The target was a DUF4160 domain-containing protein from Rhodobacterales.

Target sequence (residues cited without a prefix): MPVLVRLQYCVIAMYSNDHNPPHFHILGFDGREAEMRLANLEVAKGNVDRRAIKEAVAWAEPRLDKLKETWNDLQS

Starting antibody Fv (heavy chain H: and light chain L:, each numbered sequentially): VH: QVQLQQSGTELMRPGASVKISCKAFGYTITKDDMNWMKQRPGQGLDWIGYILPLFDDTTNNRKFKGKATLTVDRSSSTAYMELSSLTSEDSAVYYCARGDILTRESDYWGQGTLVTVSA VL: DIVLTQSPTYLAVSLGQRATISCRASESLLLFGLDLLHWYQQKPGQPPKLLIYRASSLQSGIPARFSGSGSRTDFTLTINPVETDDVATYYCQQGRKPPLTFGSGTKLEIK

This is the structural model for those sequences.
Amino acid sequence: MPVLVRLQYCVIAMYSNDHNPPHFHILGFDGREAEMRLANLEVAKGNVDRRAIKEAVAWAEPRLDKLKETWNDLQS
Amino acid sequence: QVQLQQSGTELMRPGASVKISCKAFGYTITKDDMNWMKQRPGQGLDWIGYILPLFDDTTNNRKFKGKATLTVDRSSSTAYMELSSLTSEDSAVYYCARGDILTRESDYWGQGTLVTVSA
Amino acid sequence: DIVLTQSPTYLAVSLGQRATISCRASESLLLFGLDLLHWYQQKPGQPPKLLIYRASSLQSGIPARFSGSGSRTDFTLTINPVETDDVATYYCQQGRKPPLTFGSGTKLEIK
Repeated sequence: MPVLVRLQYCVIAMYSNDHNPPHFHILGFDGREAEMRLANLEVAKGNVDRRAIKEAVAWAEPRLDKLKETWNDLQS
Repeated sequence: QVQLQQSGTELMRPGASVKISCKAFGYTITKDDMNWMKQRPGQGLDWIGYILPLFDDTTNNRKFKGKATLTVDRSSSTAYMELSSLTSEDSAVYYCARGDILTRESDYWGQGTLVTVSA
Repeated sequence: DIVLTQSPTYLAVSLGQRATISCRASESLLLFGLDLLHWYQQKPGQPPKLLIYRASSLQSGIPARFSGSGSRTDFTLTINPVETDDVATYYCQQGRKPPLTFGSGTKLEIK
């Protein structure tokens, strides 16, 4: 189950056995995707609508510790 | 097998608060949504809101803003809904239900908790 | 808010015949190519039971005489053939966006 949350402009997903460095995926409803690094909440790959990026950062920022914990759990 | 067990019938006075529990069995209460619904006798279903237990992330129907508070205790696999400032309009059966995060169908429901508010 | 309009409100069907229940959404329920419309059965004194999810997918443990069809805004639940166990109220529910909403229900009876 890769989906962590469905937001207004995107879906946040995190996969088991994914490549480093730690990241999550932003899935836009228009079919575009981006990868965002947990270390700095910056896009490392891909492209999604600006509103989806803003929403993902706002959602993730207060939850970073839990997201890092989730990443570690998924890679074990 | 997945099961949701809710707390029992509540007989309440106006102005009081009540907290309804929903204990999950047979799956890990972390990654699925836990939804809450209201159904007055002989009437349809109103969605109150949901909580995503892993992140304590809630989304509430604005109709129930200030009325219902959703929480979860992950260690006991139990979700809670607190209804405040009770009135006769709050008399209903309340259901918890496990929901898909993406597509939001509810595949397993608790048995329901009857709340009756009288003078 | 997305409004779901169910019809008919009451449906009487002879045993062994086909029952057809309609649900119309005030806006498209399509997301990622999936129609986020779900159907439930509710008998008195019981919680709702999921029958069909994503318009046409049959939930595990539900008899194949239940089927769903439709897309975007217009959806149909079909029960064929109707059996005595199907006497219940049926609800559609949209998962497209909060607040999640239900149709007002269709009560099925055997005539």

All structures and binding effects below were computed, not measured, so read them as predictions.

## Variant 1: H:Asp57 and H:Leu102

H:aspartate 57 was mutated to tryptophan and H:leucine 102 to aspartate. H:Asp57 had formed a hydrogen bond with target Trp59 and a salt bridge with Arg63, while H:Leu102 had rested against Arg6 and hydrogen-bonded to it through its backbone. Given both mutations, the binder was predicted to bind far worse, so the starting design remained the template, the best design so far. No reliable pose emerged, and neither mutation could be blamed individually.

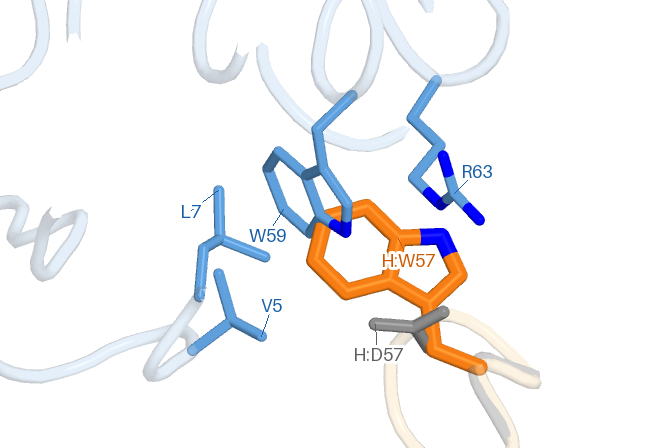
H:aspartate 57 (gray) to tryptophan (orange), overlaid on the template's pose, with target Trp59 and Arg63 in blue. These views use one predicted model apiece and draw its polar contacts as dashes; only those that persist from model to model count as bonds in the text.

## Variant 2: H:Leu52

H:leucine 52, which lay against Val5 from CDR-H2, was mutated to asparagine. The predicted effect was an improvement, and this variant became the template. H:Asn52 hydrogen-bonded to the backbone of Leu4, suggesting that a polar partner for the target's main chain was worth more here than a hydrophobic contact.

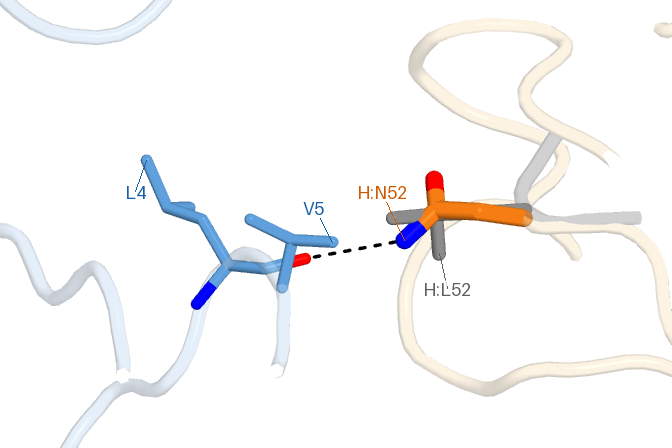
H:leucine 52 to asparagine, with target Leu4 and Val5.

## Variant 3: H:Leu102

H:leucine 102 in CDR-H3, whose backbone bonded to Arg6, was mutated to tryptophan. This left the modelled hold far looser than the template's. H:Trp102 kept the bond and packed against Val3, Val11 and Phe29, but L:Phe32 lost Val11. The bulky indole may have crowded a patch that the light chain already used.

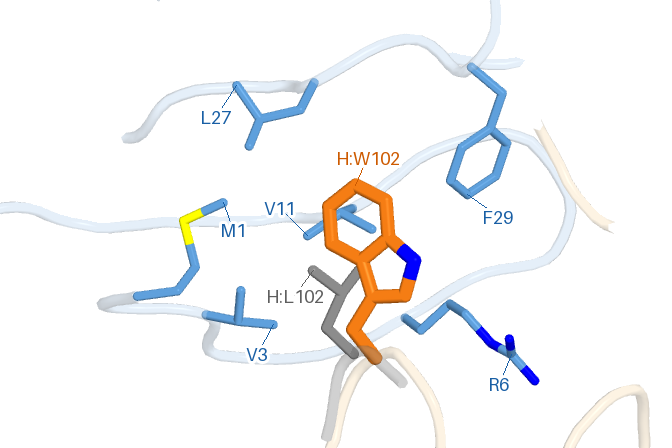
H:leucine 102 to tryptophan, with target Val3, Arg6, Val11 and Phe29.

## Variant 4: H:Arg104

H:arginine 104 in CDR-H3 was mutated to glutamate. The arginine had leaned on Arg6, bringing like charges together. Predicted affinity showed no real departure from the template, which was kept. H:Glu104 found no lasting contact, and L:Leu31 lost Arg6, so lost packing may have cancelled any relief from repulsion.

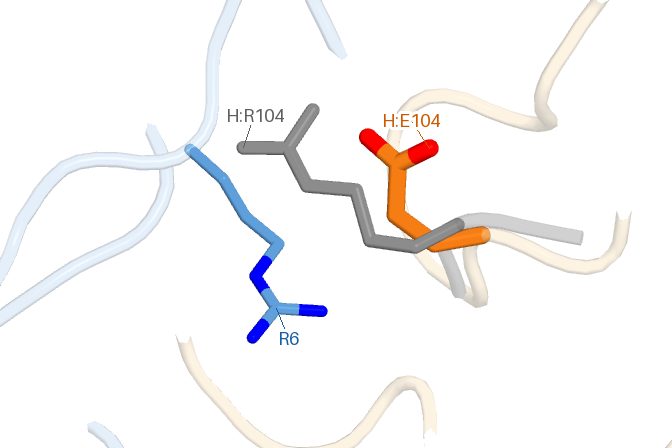
H:arginine 104 to glutamate, with target Arg6.

## Variant 5: H:Arg104

The same neighbour of Arg6, H:arginine 104, was mutated to tyrosine. The variant was computed to be on par with the template and was set aside. H:Tyr104 packed against Arg6 without a competing charge, but H:Ile101 lost Leu4 and L:Leu31 lost Arg6, perhaps an even trade.

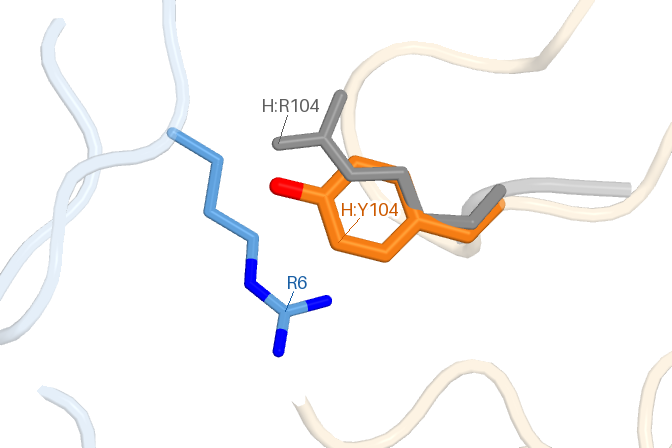
H:arginine 104 to tyrosine, with target Arg6.

## Variant 6: H:Arg104

H:arginine 104, still beside Arg6, was next mutated to methionine. The thing to know about this mutation was that it left predicted binding about the same, and the template stood. H:Met104 contacted Arg6 and H:Asp57 gained packing against Val5 and Trp59, while L:Leu31 again lost Arg6. Position 104 appeared tolerant of very different chemistries.

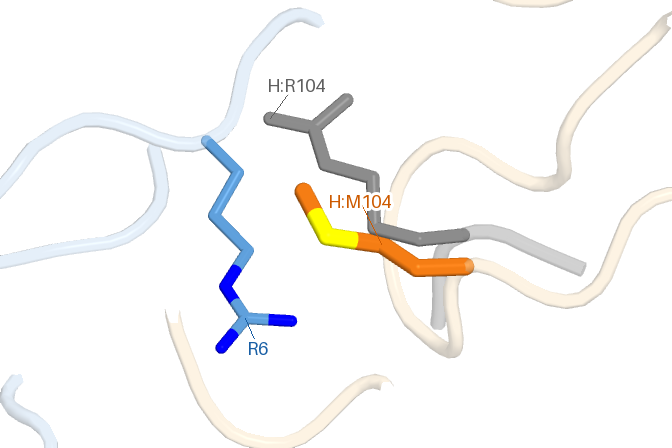
H:arginine 104 to methionine, with target Arg6.

## Variant 7: H:Phe55 and H:Arg104

H:phenylalanine 55 to tyrosine was combined with H:arginine 104 to glutamate. H:Phe55, in CDR-H2, had nestled among Leu4, Trp59, Arg63, Lys66 and Leu67, and H:Arg104 against Arg6. With this pair, the binder was expected to bind far worse than the template, and it could not be placed reliably. Since the glutamate alone had been neutral, suspicion fell on the tyrosine, whose hydroxyl might be costly to bury in a largely nonpolar pocket.

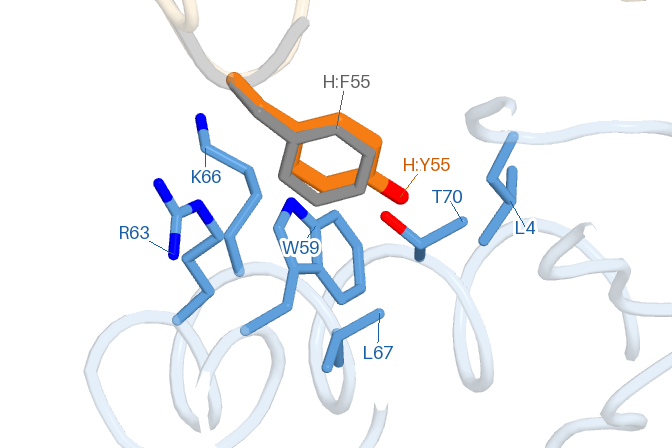
H:phenylalanine 55 to tyrosine, overlaid on the template's pose, with target Leu4, Trp59 and Leu67.

## Variant 8: L:Leu36 and L:Pro98

L:leucine 36 in CDR-L1 was mutated to tryptophan and L:proline 98 in CDR-L3 to asparagine. Both had only grazed Arg6. The predicted effect was a large impairment relative to the template. The new residues also hardly reached Arg6, but contacts shifted elsewhere. L:Leu31 lost Arg6, and L:Phe32 exchanged Val11 and Phe29 for Gly31. Although L:Arg96 gained a hydrogen bond to the Phe29 backbone and H:Asp57 reached Val5, the pair probably disturbed the seating of the light-chain loops.

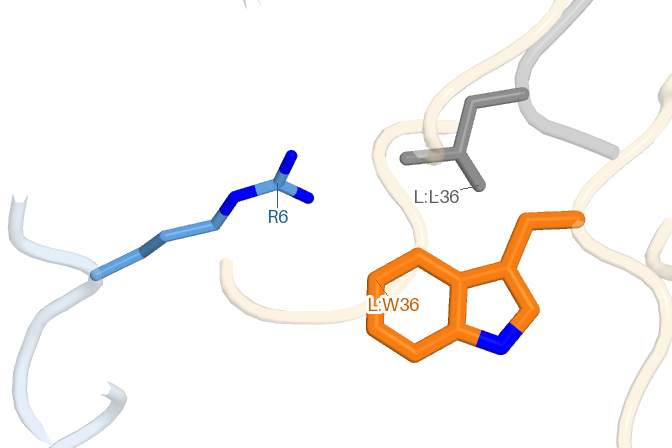
L:leucine 36 to tryptophan, with target Arg6.

## Variant 9: L:Phe32 and L:Leu36

L:phenylalanine 32 was mutated to threonine and L:leucine 36 to aspartate. The ring had covered Val11, Gly28 and Phe29, while the leucine had brushed Arg6. Together the mutations left the modelled hold looser than the template's. L:Asp36 formed a salt bridge with Arg6 and H:Leu54 gained Lys66, but L:Thr32 retained only Phe29 and L:Leu31 lost Arg6. The lost packing may have outweighed the new charge pair.

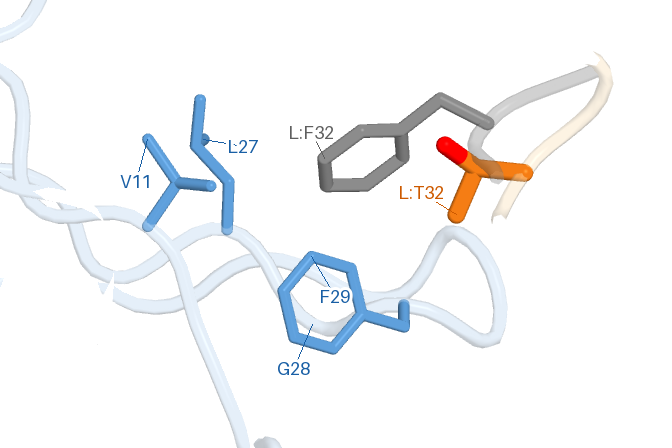
L:phenylalanine 32 to threonine, with target Val11, Gly28 and Phe29.

## Variant 10: L:Phe32

L:phenylalanine 32, lying over Val11, Gly28 and Phe29, was mutated to tryptophan. Predicted affinity stayed near that of the template, which was retained. L:Trp32 packed against Val11, Leu27 and Phe29 and hydrogen-bonded to the Gly28 backbone, while H:Leu102 gained packing against Arg6. These richer contacts did not explain the flat result.

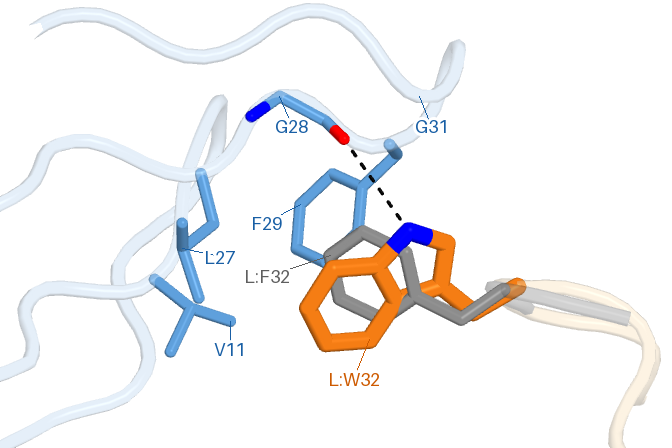
L:phenylalanine 32 to tryptophan, with target Val11, Leu27, Gly28 and Phe29.

## Variant 11: H:Asn52

H:asparagine 52, the partner of the Leu4 backbone, was mutated to glycine. The variant was computed to bind more loosely than the template. H:Gly52 made no stable contact, and H:Ile101 also lost Leu4. This supported the idea that the asparagine's hydrogen bond mattered, although glycine may also have made the loop more flexible.

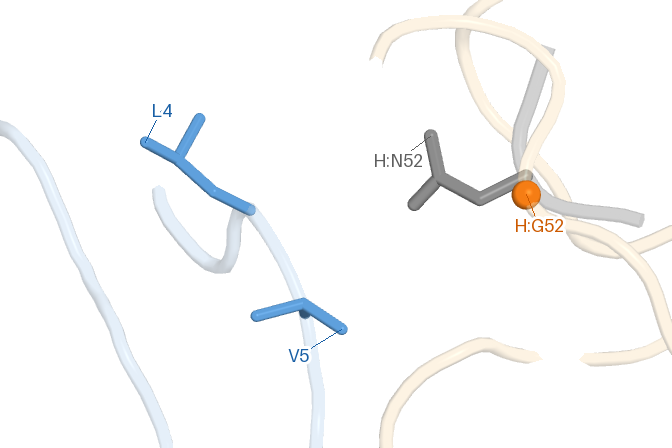
H:asparagine 52 to glycine, with target Leu4 and Val5.

## Variant 12: H:Phe55

H:phenylalanine 55, surrounded by Leu4, Trp59, Arg63, Lys66 and Leu67, was mutated to methionine. The main point was that this greatly weakened the predicted interaction relative to the template. H:Met55 kept Leu4, Trp59 and Leu67 but lost Arg63 and Lys66, and H:Ile101 lost Leu4. Hydrophobicity alone seemed insufficient, and the pocket probably needed the breadth of a flat ring.

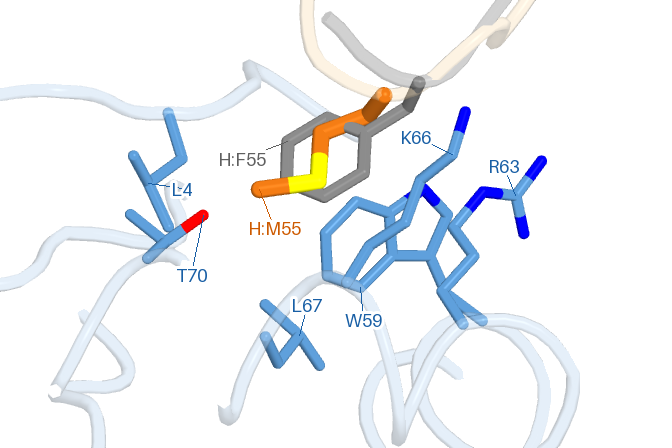
H:phenylalanine 55 to methionine, with target Leu4, Trp59, Arg63, Lys66 and Leu67.

## Variant 13: H:Leu54 and H:Phe55

H:leucine 54 was mutated to tyrosine and H:phenylalanine 55 to aspartate. The leucine had skimmed Leu4, Lys66 and Thr70, beside the pocket filled by the phenylalanine. Given these mutations, the binder was predicted to bind far worse than the template. No trustworthy pose was obtained. A charge in the nonpolar pocket was a plausible cause, though the tyrosine's share remained unknown.

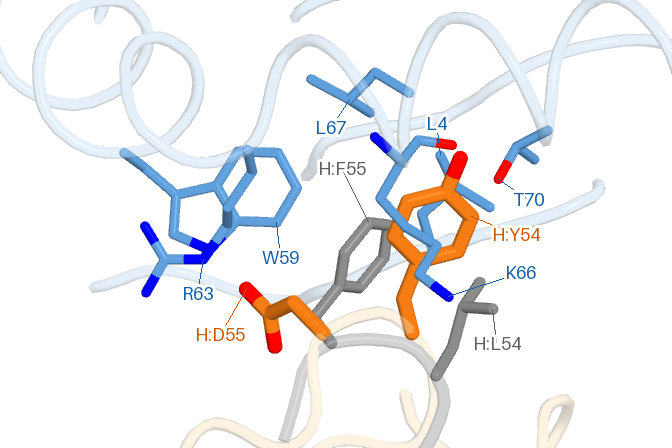
H:leucine 54 to tyrosine and H:phenylalanine 55 to aspartate, overlaid on the template's pose, with target Leu4, Trp59, Lys66 and Thr70.

## Variant 14: L:Phe32 and L:Arg96

L:phenylalanine 32 was mutated to methionine and L:arginine 96 to aspartate. The ring had contacted Val11, Gly28 and Phe29. L:Arg96, in CDR-L3, had bonded to Arg6 through its backbone while holding a like charge nearby. The predicted effect was an improvement, and both mutations entered the template.

L:Asp96 kept the backbone bond and added a salt bridge with Arg6. L:Met32 touched only Phe29, and H:Leu54 gained Lys66. Turning repulsion into attraction was a likely explanation, but neither mutation was tested alone.

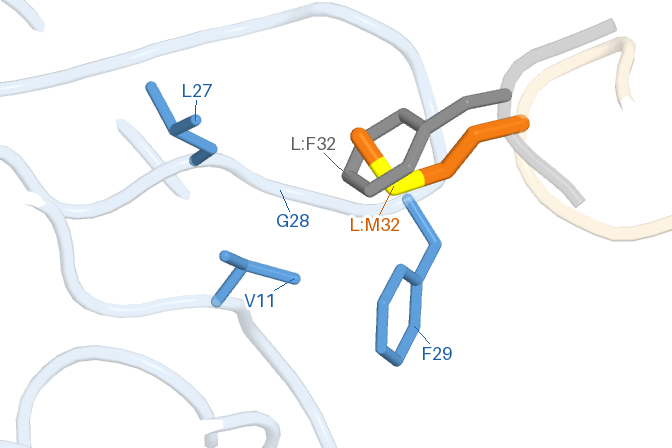
L:phenylalanine 32 to methionine, with target Val11, Gly28 and Phe29.

## Variant 15: H:Ile29

H:isoleucine 29, a CDR-H1 residue without lasting target contact, was mutated to phenylalanine. This left the modelled hold about as it was, and the mutation was not kept. The new ring did not engage the target either. H:Asn52 lost its bond to Leu4 at no apparent cost, a caution against resting too much on a single modelled contact.

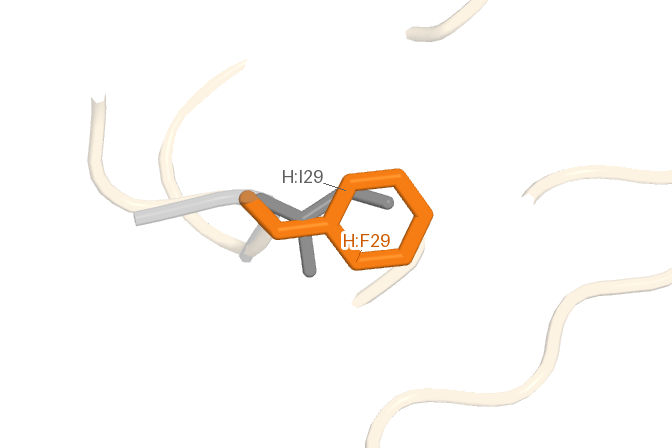
H:isoleucine 29 to phenylalanine, with no target residue close enough to show.

## Variant 16: H:Pro53

H:proline 53 in CDR-H2, which had no persistent target contact, was mutated to valine. Predicted affinity improved, and this variant became the template. H:Val53 made no stable contact either, so contacts did not explain the gain. Removing proline's backbone constraint may have helped the loop carrying H:Asn52 and H:Phe55 to settle.

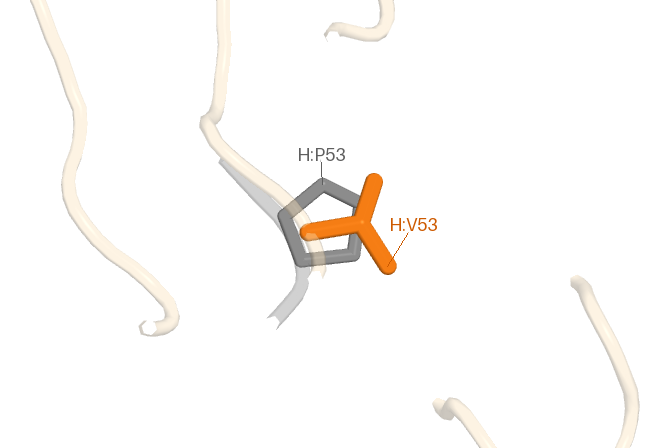
H:proline 53 to valine, with no target residue close enough to show.

## Variant 17: L:Met32 and L:Gly95

L:methionine 32 was mutated to tryptophan and L:glycine 95 to glutamine. The methionine had rested on Phe29, and the glycine backbone had bonded to Arg6. The variant was computed to bind more loosely than the template. L:Trp32 made the same contacts as in variant 10, and L:Gln95 kept the backbone bond, so contacts did not account for the decline. CDR-L3 may have needed glycine's small size or flexibility, but tryptophan had been neutral only in an earlier template and could not be cleared.

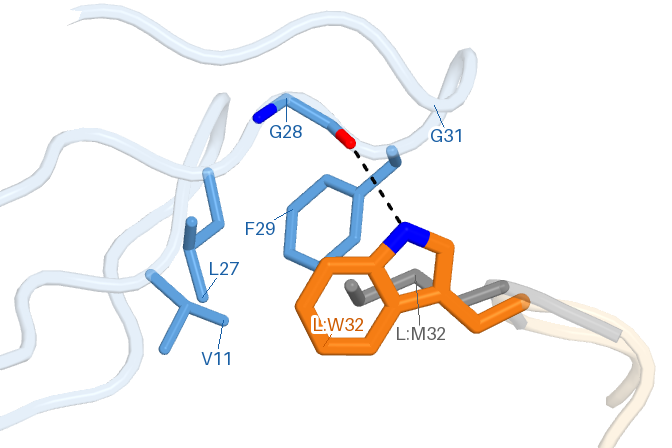
L:methionine 32 to tryptophan, with target Val11, Leu27, Gly28 and Phe29.

## The resulting design

Variant 16 was the best overall and was predicted to bind far better than the start. It carried H:leucine 52 to asparagine, H:proline 53 to valine, L:phenylalanine 32 to methionine and L:arginine 96 to aspartate.

Final sequence: VH: QVQLQQSGTELMRPGASVKISCKAFGYTITKDDMNWMKQRPGQGLDWIGYINVLFDDTTNNRKFKGKATLTVDRSSSTAYMELSSLTSEDSAVYYCARGDILTRESDYWGQGTLVTVSA VL: DIVLTQSPTYLAVSLGQRATISCRASESLLLMGLDLLHWYQQKPGQPPKLLIYRASSLQSGIPARFSGSGSRTDFTLTINPVETDDVATYYCQQGDKPPLTFGSGTKLEIK

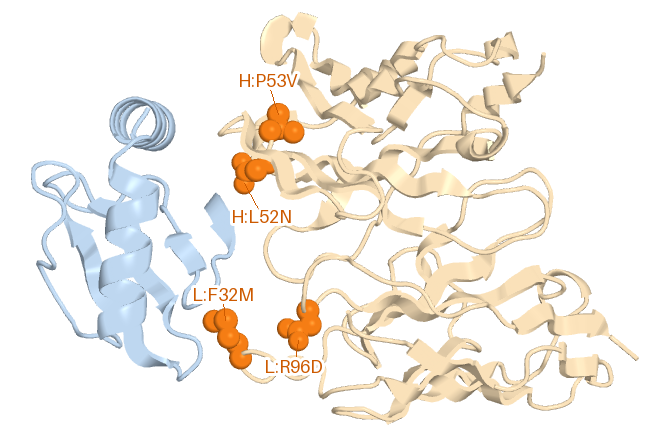
The final complex, with the target in pale blue, the binder in pale orange and the mutated side chains as orange spheres.

In CDR-H2, the predictions favored a plain aromatic ring, H:Phe55, in the pocket of Leu4, Trp59, Arg63, Lys66 and Leu67. Beside it they preferred polar H:Asn52 facing the Leu4 backbone and H:Val53 over proline, with acidic H:Asp57 retained opposite Arg63. Aliphatic H:Ile101 and H:Leu102 covered the target's hydrophobic N-terminal residues and Val11.

Around Arg6, the favored design combined backbone hydrogen bonds from H:Leu102, L:Gly95 and L:Asp96 with that aspartate's negative charge, while nonpolar L:Leu31 and L:Met32 covered Phe29. H:Arg104 could be replaced with little effect. The predictions argued against replacing H:Phe55, removing the side chain of H:Asn52 or enlarging H:Leu102 to tryptophan. Less certainly, because they were mutated only in pairs, H:Asp57, L:Leu36, L:Gly95 and L:Pro98 appeared best left alone.